The target was a CoA-binding protein from Helicobacter, and the binder was a minibinder of 83 residues.

Target sequence: MQIQELLKISKNIAIIGLSPLPSKPSFQVASYLQTKGYKIFPIYPRGEEILGEKVYKDLDELQEEMDIFLIFRNGEKCYTITQEILSSFKPKVIWLQLGICNQEAKALAVQKGVMFVQDCCIKIEREKYECKKV

Starting binder sequence: DYYSIREIINLINFIYYMIYRYIYRADEKRFYINDLRNATRDFIRELRRIRSRDERRRLRRKFYRLLLDILDEVRDYVPIPHV

Folding the sequences together gives this model.
């Protein structure tokens, strides 16, 4: 499945490390995704709401499946996060944002048959839809 | 596996040091200071209400993990060493 096709069919995006600070890339990317009709599930350890959505403090608080787990956490933490995701969920993709890589997390996701994207900005990929010359 | 009150206080103080040392934007600095203060206040309030030794230990562990999450965010402001 190609990234563009994945983004067309996805609706639910869990965003791990979604900061409530408007100056942070995670906030800006999440805000963009909302303008494109995606439902955002903020995963963050503190607070009540981010971008008008309820904050989930743990993955086990999620009561439905996610199409995308979008991760804005240090690469060294991504193996444990991926392991936790795959223990309870079967997403279409686990997506490490631009500047974030973890080869062990990739290997684990591939072993479980889950698409893995890393070092890639989901906003830039989604904008490619809209870069059509008419 | 569980953390003493002394260790928790040391971590809180270290996070305050890191905030003041590395975060220069006033709005971002205020956010983390308030975040840490609110988390600490909630911890103390819950600690006063709980009688069970096991529940107190779980509360301390939960709070320590939250403090580490705050520290991880603050560490993003530390310049990367070059060699």
């Amino acid at each position: 499945m190609q990234i563009q096709e994945l983004l067309k069919i996805s609706k639910n995006i869990a965003i791990i490390g979604l900061s409530p600070l408007p100056s942070k890339p995670s906030f800006q990317v999440a805000s963009y995704l909302q303008t494109k009709g995606y439902k955002i599930f903020p995963i963050y350890p503190r607070g009540e709401e981010i971008l008008g959505e309820k904050v989930y403090k743990d993955l086990d608080e999620l009561q439905e499946e996610m199409d995308i787990f979008l991760i804005f956490r240090n690469g060294e933490k991504c193996y444990t996060i991926t392991q936790e995701i795959l223990s309870s969920f079967k997403p279409k993709v686990i997506w490490l944002q631009l500047g974030i890589c973890n080869q062990e997390a990739k290997a684990l996701a591939v072993q479980k048959g889950v698409m893995f994207v890393q070092d890639c900005c989901i906003k830039i990929e989604r904008e490619k839809y809209e870069c059509k010359k008419v | 596996d569980y953390y003493s009150i002394r260790e928790i206080i040391n971590l809180i103080n270290f996070i305050y040091y890191m905030i003041y040392r590395y975060i220069y934007r006033a709005d971002e600095k205020r956010f983390y200071i308030n975040d840490l203060r609110n988390a600490t206040r909630d911890f103390i309030r819950e600690l006063r209400r709980i009688r069970s030794r096991d529940e107190r230990r779980r509360l301390r562990r939960k709070f320590y993990r939250l403090l580490l999450d705050i520290l991880d965010e603050v560490r993003d402001y530390v310049p990367i060493p070059h060699v």

Every structure and every outcome described here was computed by a model that scores interfaces; none was measured in the laboratory.

The first candidate made one change to the binder, D69Y, and the predicted outcome for binding was an improvement. Residue 69 lies on helix 3 of the binder, where D69 had rested against the target's P45. Y69 kept that contact and reached Y44 and R73 as well. Nearby, the binder's D72 exchanged a salt bridge with the target's K77 for one with R73, though it now sat close to the like charge of E76, while E73 lost its salt bridge with R46. The gain probably reflected the larger, aromatic side chain, which covered more of the target than a short acid could. D69Y was carried forward into the working design.

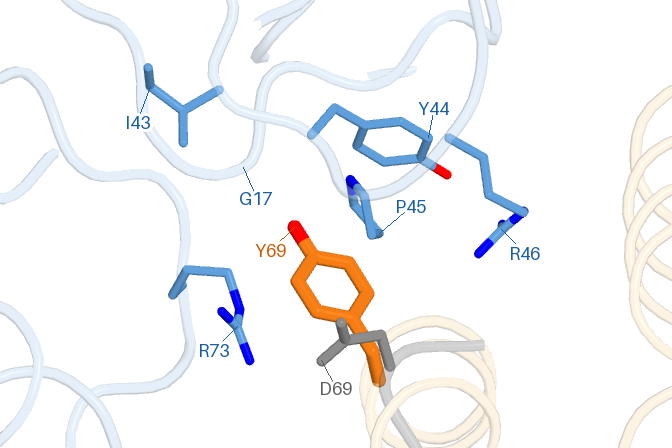
Close-up of D69Y, with the old side chain in gray, the new one in orange and target residues including Y44, P45 and R73 in blue. In every panel, a dashed line is a polar contact in that particular model; a bond that most other predictions lack is treated as absent in the text.

In comparison to the working design, the candidate carrying F31Y and L66H showed a predicted loss of affinity for the target. On helix 2, Y31 held the contacts that F31 had made with the target's P20 and L21, and added a hydrogen bond to Y44. On helix 3, L66 had touched both P45 and R46, whereas H66 kept only R46. The lost contact with P45 may have contributed, but the two substitutions were made together and the decline cannot be assigned to either. The working design stayed as it was.

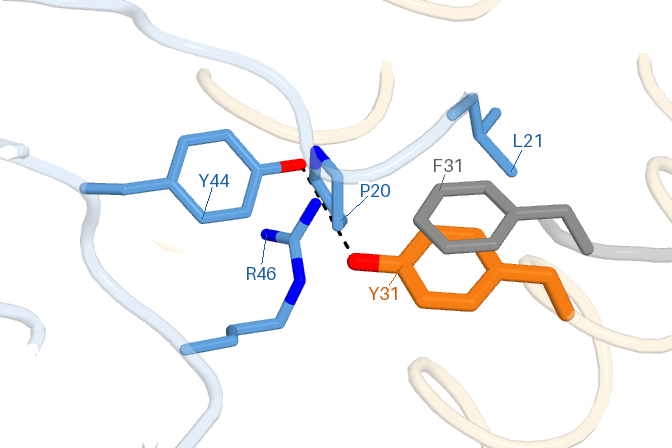
Close-up of F31Y, with the old side chain in gray, the new one in orange and the target's P20, L21, Y44 and R46 in blue.

The next substitution was E28W, on helix 2, and what it did to this binder was to lower predicted affinity by a large margin. E28 had lain against the target's L21 and formed a hydrogen bond to S23. W28 retained both interactions and gained a contact with K24, so the contacts alone do not explain the result. One possible reason is the loss of the acid's negative charge beside a lysine. The substitution was not kept.

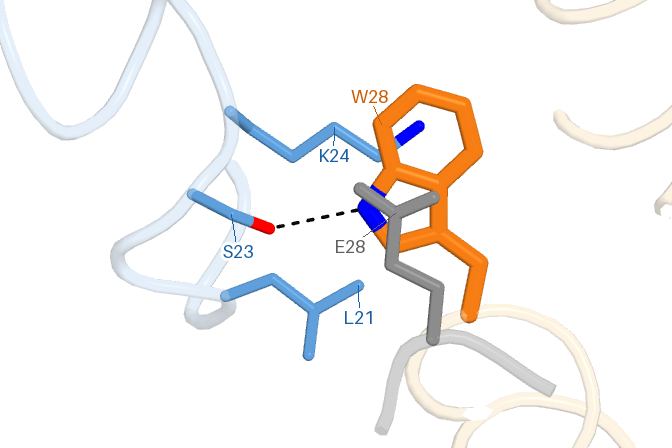
Close-up of E28W, with the old side chain in gray, the new one in orange and the target's L21, S23 and K24 in blue.

For F31L, the binding call against the target was a large predicted loss. F31 had covered P20 and L21 in a loop of the target. The model could not place L31 reliably, so no contacts can be read for it. Leucine is also hydrophobic, which suggests that greasiness alone was not enough here and that the aromatic ring mattered. F31 remained in the working design.

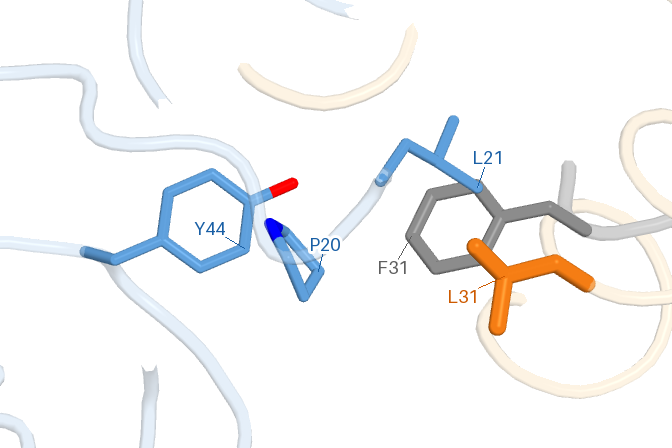
Close-up of F31L, with the old side chain in gray, the new one in orange and the target's P20, L21 and Y44 in blue.

The E28N substitution compromised predicted affinity for the target. Where E28 had packed against L21 and hydrogen-bonded to S23, N28 made only marginal contact with either residue. The backbone of the binder's E73 gained a hydrogen bond to K24, but this did not offset the decline. Asparagine is polar but uncharged and shorter than glutamate, and either difference could account for the weaker contact. E28 was retained.

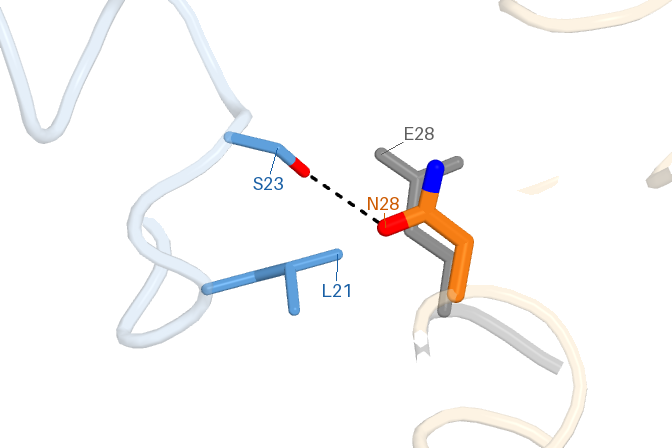
Close-up of E28N, with the old side chain in gray, the new one in orange and the target's L21 and S23 in blue.

Two changes were then made to helix 3 of the binder, L66M and D72M, and the predicted outcome for binding was a steep decline. L66 had touched the target's P45 and R46, and D72 had formed a salt bridge with R73 while sitting close to E76. Neither new methionine was placed with any certainty. Methionine cannot form a salt bridge, so the loss of charge at 72 is a plausible cause, but the pairing leaves the share of each substitution unknown. Neither was adopted.

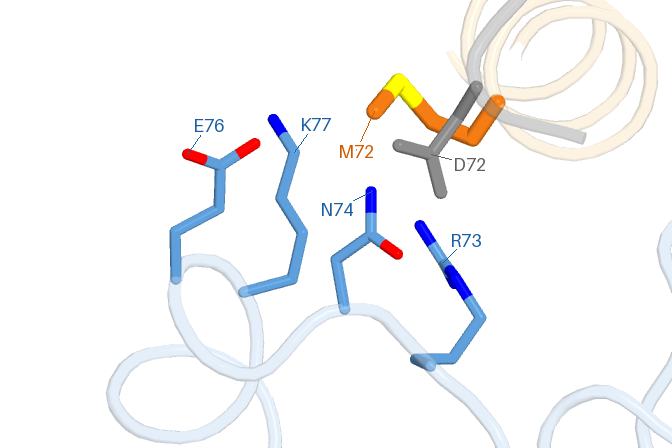
Close-up of D72M, with the old side chain in gray, the new one in orange and the target's R73, N74, E76 and K77 in blue.

In comparison to the working design, the candidate carrying L66D showed essentially no change in predicted affinity for the target. L66 had packed against P45 and R46; D66 gave up those contacts and formed a salt bridge with R46 instead. The binder's D35 also came to rest against the same arginine. It appears that a charge pairing with R46 roughly made up for the lost hydrophobic contact. With no gain to justify it, the substitution was not carried forward.

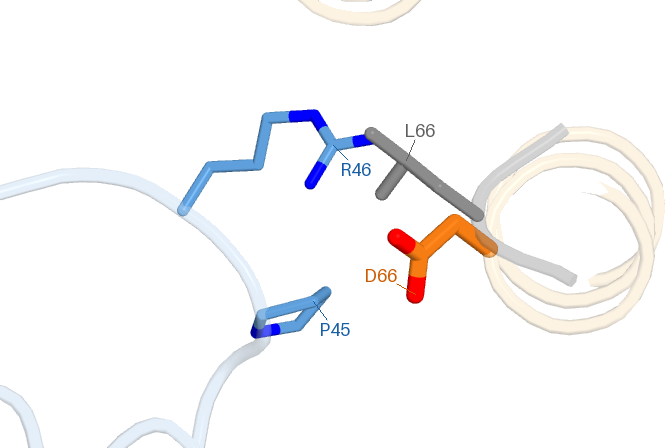
Close-up of L66D, with the old side chain in gray, the new one in orange and the target's P45 and R46 in blue.

What L66V did to this binder was to lower its predicted affinity. V66 lost the contact with P45 and only grazed R46. Elsewhere, Y69 gained a hydrogen bond to the backbone of the target's G17, and D72 no longer sat close to E76, yet neither shift rescued the candidate. Valine is smaller than leucine and, unlike aspartate, has no charge to offer the arginine, which probably explains the decline. L66 stayed in place.

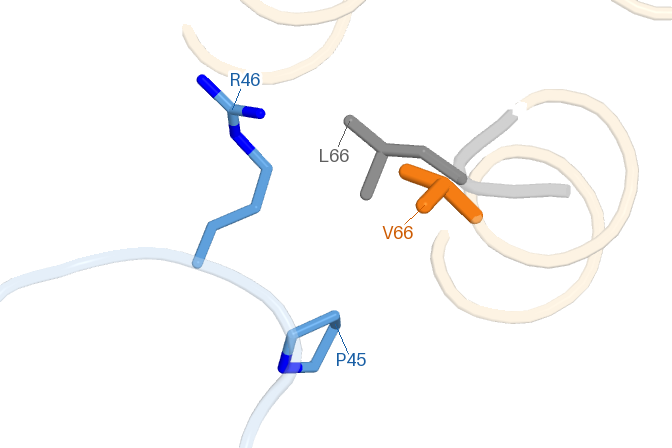
Close-up of L66V, with the old side chain in gray, the new one in orange and the target's P45 and R46 in blue.

For Y69Q, the binding call against the target was a predicted loss. Y69 had spanned Y44, P45 and R73, whereas Q69 touched P45 alone. D35 gained a contact with R46, and E73 regained its salt bridge with the same residue, but the candidate still fell behind. Glutamine is smaller and not aromatic, which likely left Y44 and R73 less well covered. Y69 was kept.

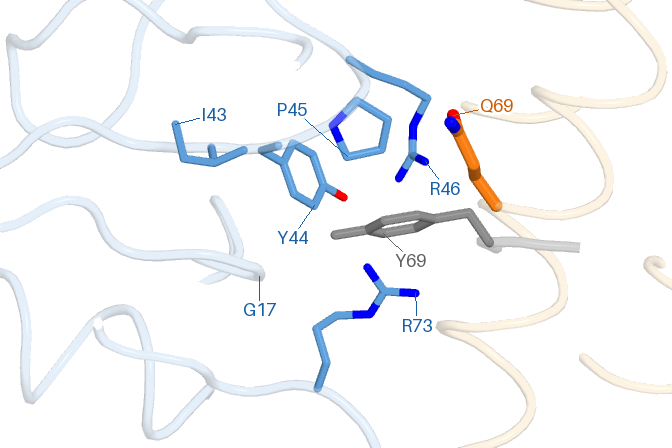
Close-up of Y69Q, with the old side chain in gray, the new one in orange and target residues including Y44, P45 and R73 in blue.

The F31M substitution compromised predicted affinity for the target. M31 still lay against L21 but lost P20, while D35 gained a contact with R46. Like leucine, methionine is hydrophobic but lacks a ring, so the result was again consistent with a preference for an aromatic side chain facing P20 and L21. F31 was retained.

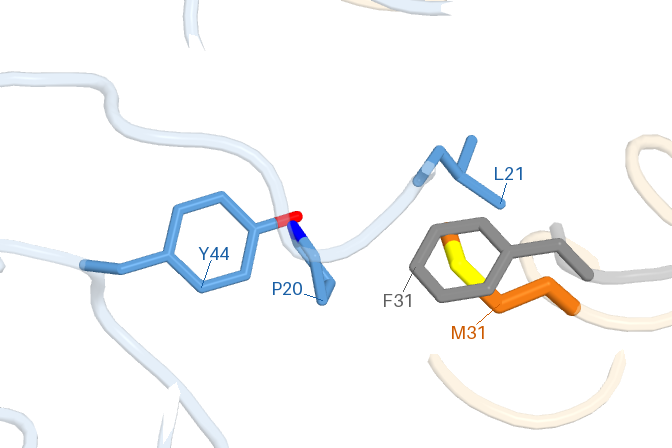
Close-up of F31M, with the old side chain in gray, the new one in orange and the target's P20, L21 and Y44 in blue.

A further change was made to the binder at position 28, E28D, and the predicted outcome for binding was an improvement. D28 preserved both the packing against L21 and the hydrogen bond to S23. The backbone of E73 also gained a hydrogen bond to K24, and D72 was no longer close to the like charge of E76. The shorter acid seems to have suited this position while keeping the negative charge that asparagine and tryptophan lacked. E28D joined D69Y in the working design.

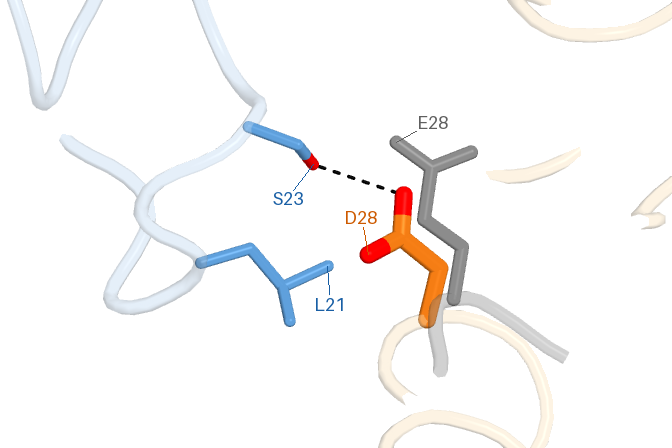
Close-up of E28D, with the old side chain in gray, the new one in orange and the target's L21 and S23 in blue.

In comparison to the working design, the candidate carrying Y32F and A39L, both on helix 2, showed a large predicted gain in affinity for the target. F32 kept the contact that Y32 had made with L21. A39 had rested against R46, which L39 only grazed, and L66 also lost its contact with that arginine. The contacts therefore do not account for so large a gain. Removing a hydroxyl that had made no hydrogen bond to the target may have helped, but the two effects were not separated. Both substitutions were carried forward.

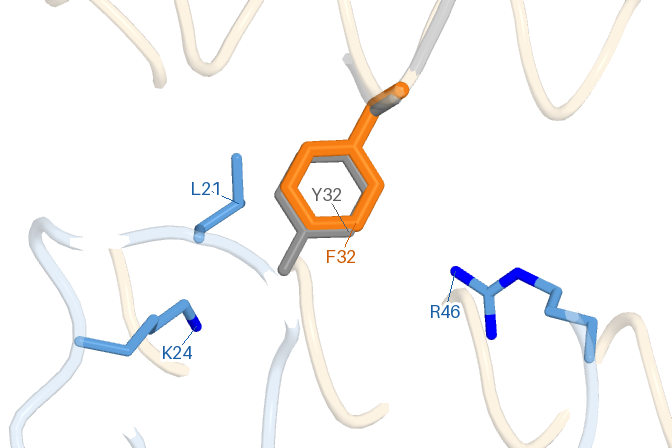
Close-up of Y32F, with the old side chain in gray, the new one in orange and the target's L21, K24 and R46 in blue.

Next came F32M together with D72G, and what the pair did to this binder was to lower predicted affinity. M32 still packed against L21. D72 had formed a salt bridge with R73 and a hydrogen bond to N74, and G72, having no side chain to offer, held no steady contact with the target. L39 and L66 both moved onto R46 without compensating. The lost charge at 72 is a likely contributor, though this candidate alone could not separate it from the change at 32. Neither substitution was kept.

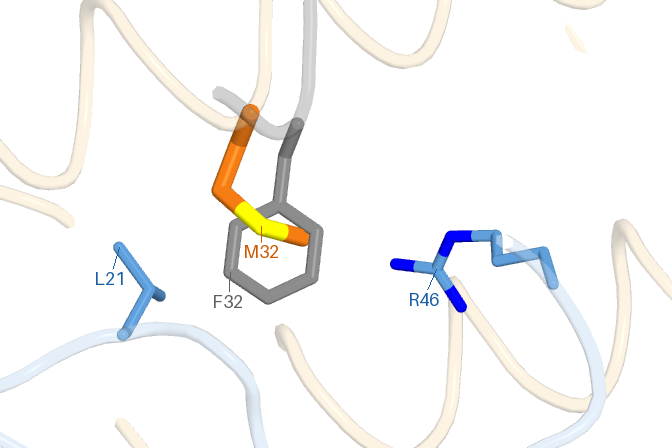
Close-up of F32M, with the old side chain in gray, the new one in orange and the target's L21 and R46 in blue.

For F32M alone, the binding call against the target was also a predicted loss. Here M32 only skimmed L21, although L39 gained a contact with R46. The flexible, non-aromatic methionine was probably a poorer partner for L21 than phenylalanine. This showed that the change at 32 was unfavorable by itself, leaving the separate effect of D72G unsettled. F32 stayed.

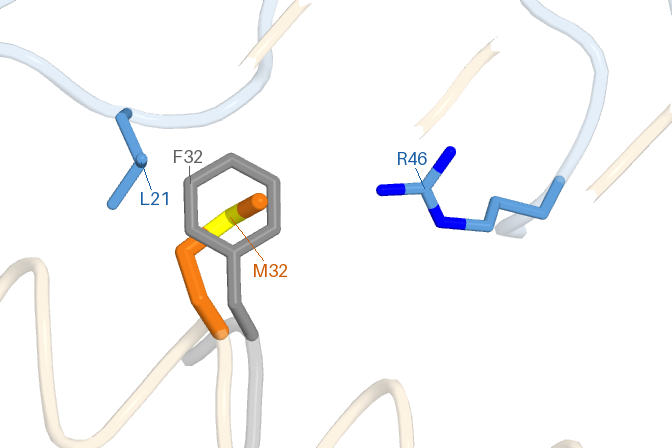
Close-up of F32M made alone, with the old side chain in gray, the new one in orange and the target's L21 and R46 in blue.

The paired substitutions D28G and E73Y severely compromised predicted affinity for the target. D28 had packed against L21 and hydrogen-bonded to S23. E73, on helix 3, had packed against Y44 and hydrogen-bonded to it, formed a salt bridge with R46, and bonded to K24 through its backbone. Neither new residue could be placed reliably. Both substitutions removed a negative charge, a plausible cause of the drop, but their contributions cannot be divided. The working design was unchanged.

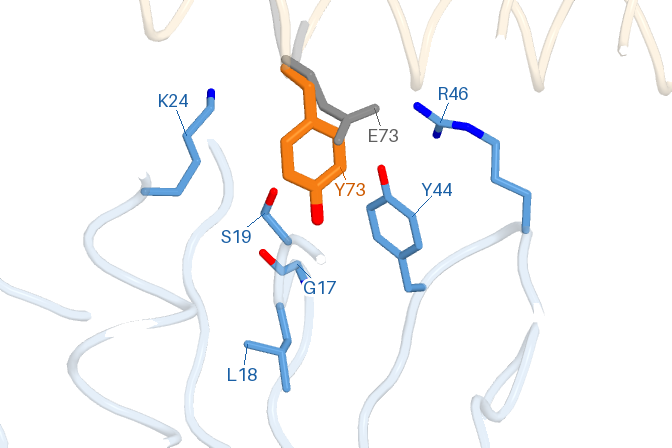
Close-up of E73Y, laid onto the earlier design's pose, with the old side chain in gray, the new one in orange and target residues including K24, Y44 and R46 in blue.

The last change made to the binder combined L39Q and D72E, and the predicted outcome for binding was an improvement. Q39 packed against R46, which L39 had only grazed. E72 kept the salt bridge with R73, packed against both R73 and N74, and hydrogen-bonded to the backbone of N74. The longer acid probably extended the contact while preserving the charge, but the gain belongs to the pair. Both substitutions were carried forward.

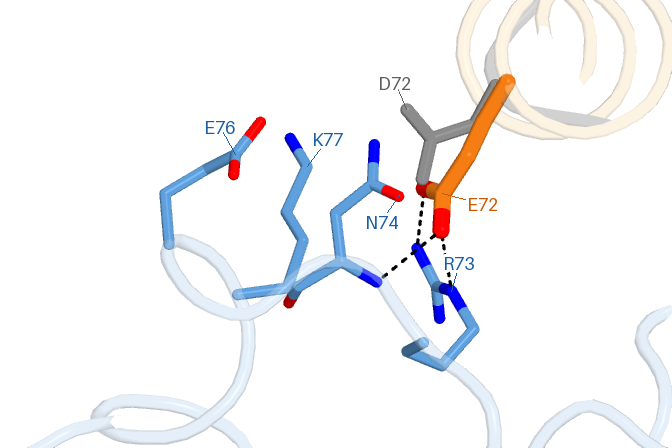
Close-up of D72E, with the old side chain in gray, the new one in orange and the target's R73, N74, E76 and K77 in blue.

This candidate was the overall best, with a large predicted gain over the starting design. It carried E28D, Y32F, A39Q, D69Y and D72E.

Final binder sequence: DYYSIREIINLINFIYYMIYRYIYRADDKRFFINDLRNQTRDFIRELRRIRSRDERRRLRRKFYRLLLYILEEVRDYVPIPHV

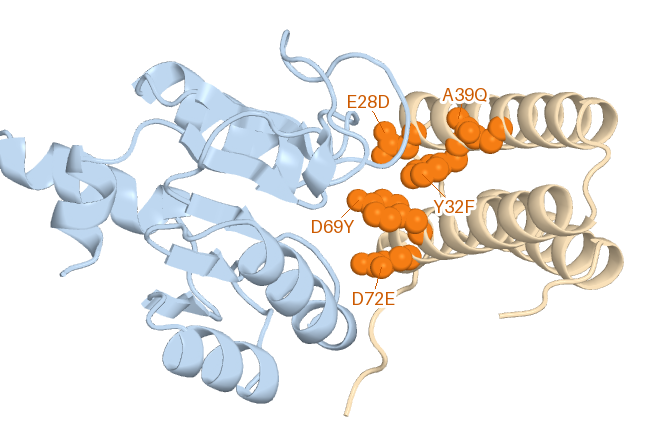
The whole final complex, with the target in pale blue, the binder in pale orange and the side chains that differ from the start shown as orange spheres.

Taken together, the predictions favor a binder that meets this target with two helices. On helix 2, the loop residues P20 and L21 called for aromatic side chains. Phenylalanine at 31 was preferred to leucine and methionine, while tyrosine there was tried only alongside L66H and remains unresolved. Phenylalanine at 32 was preferred to methionine; its advantage over tyrosine was seen only together with A39L. Position 28, facing L21 and S23, favored a short acid: aspartate surpassed glutamate, which in turn surpassed asparagine and tryptophan. At 39, glutamine gave good contact with R46, but its benefit was never isolated.

On helix 3, position 69 favored tyrosine, which spanned Y44, P45 and R73, over aspartate and glutamine. Position 66 accepted leucine or, about equally, aspartate, but not valine. Position 72 appeared to want an acid for R73, with glutamate the most promising, although every change there was made alongside another. E73, which engaged K24, Y44 and R46, is best left alone, since its one replacement accompanied a steep predicted decline. The same caution applies to D35, which paired with R46, and to D76, which paired with K24, though neither was varied. The main things to avoid are non-aromatic replacements at 31, 32 and 69, and the loss of negative charge opposite the target's lysine and arginines.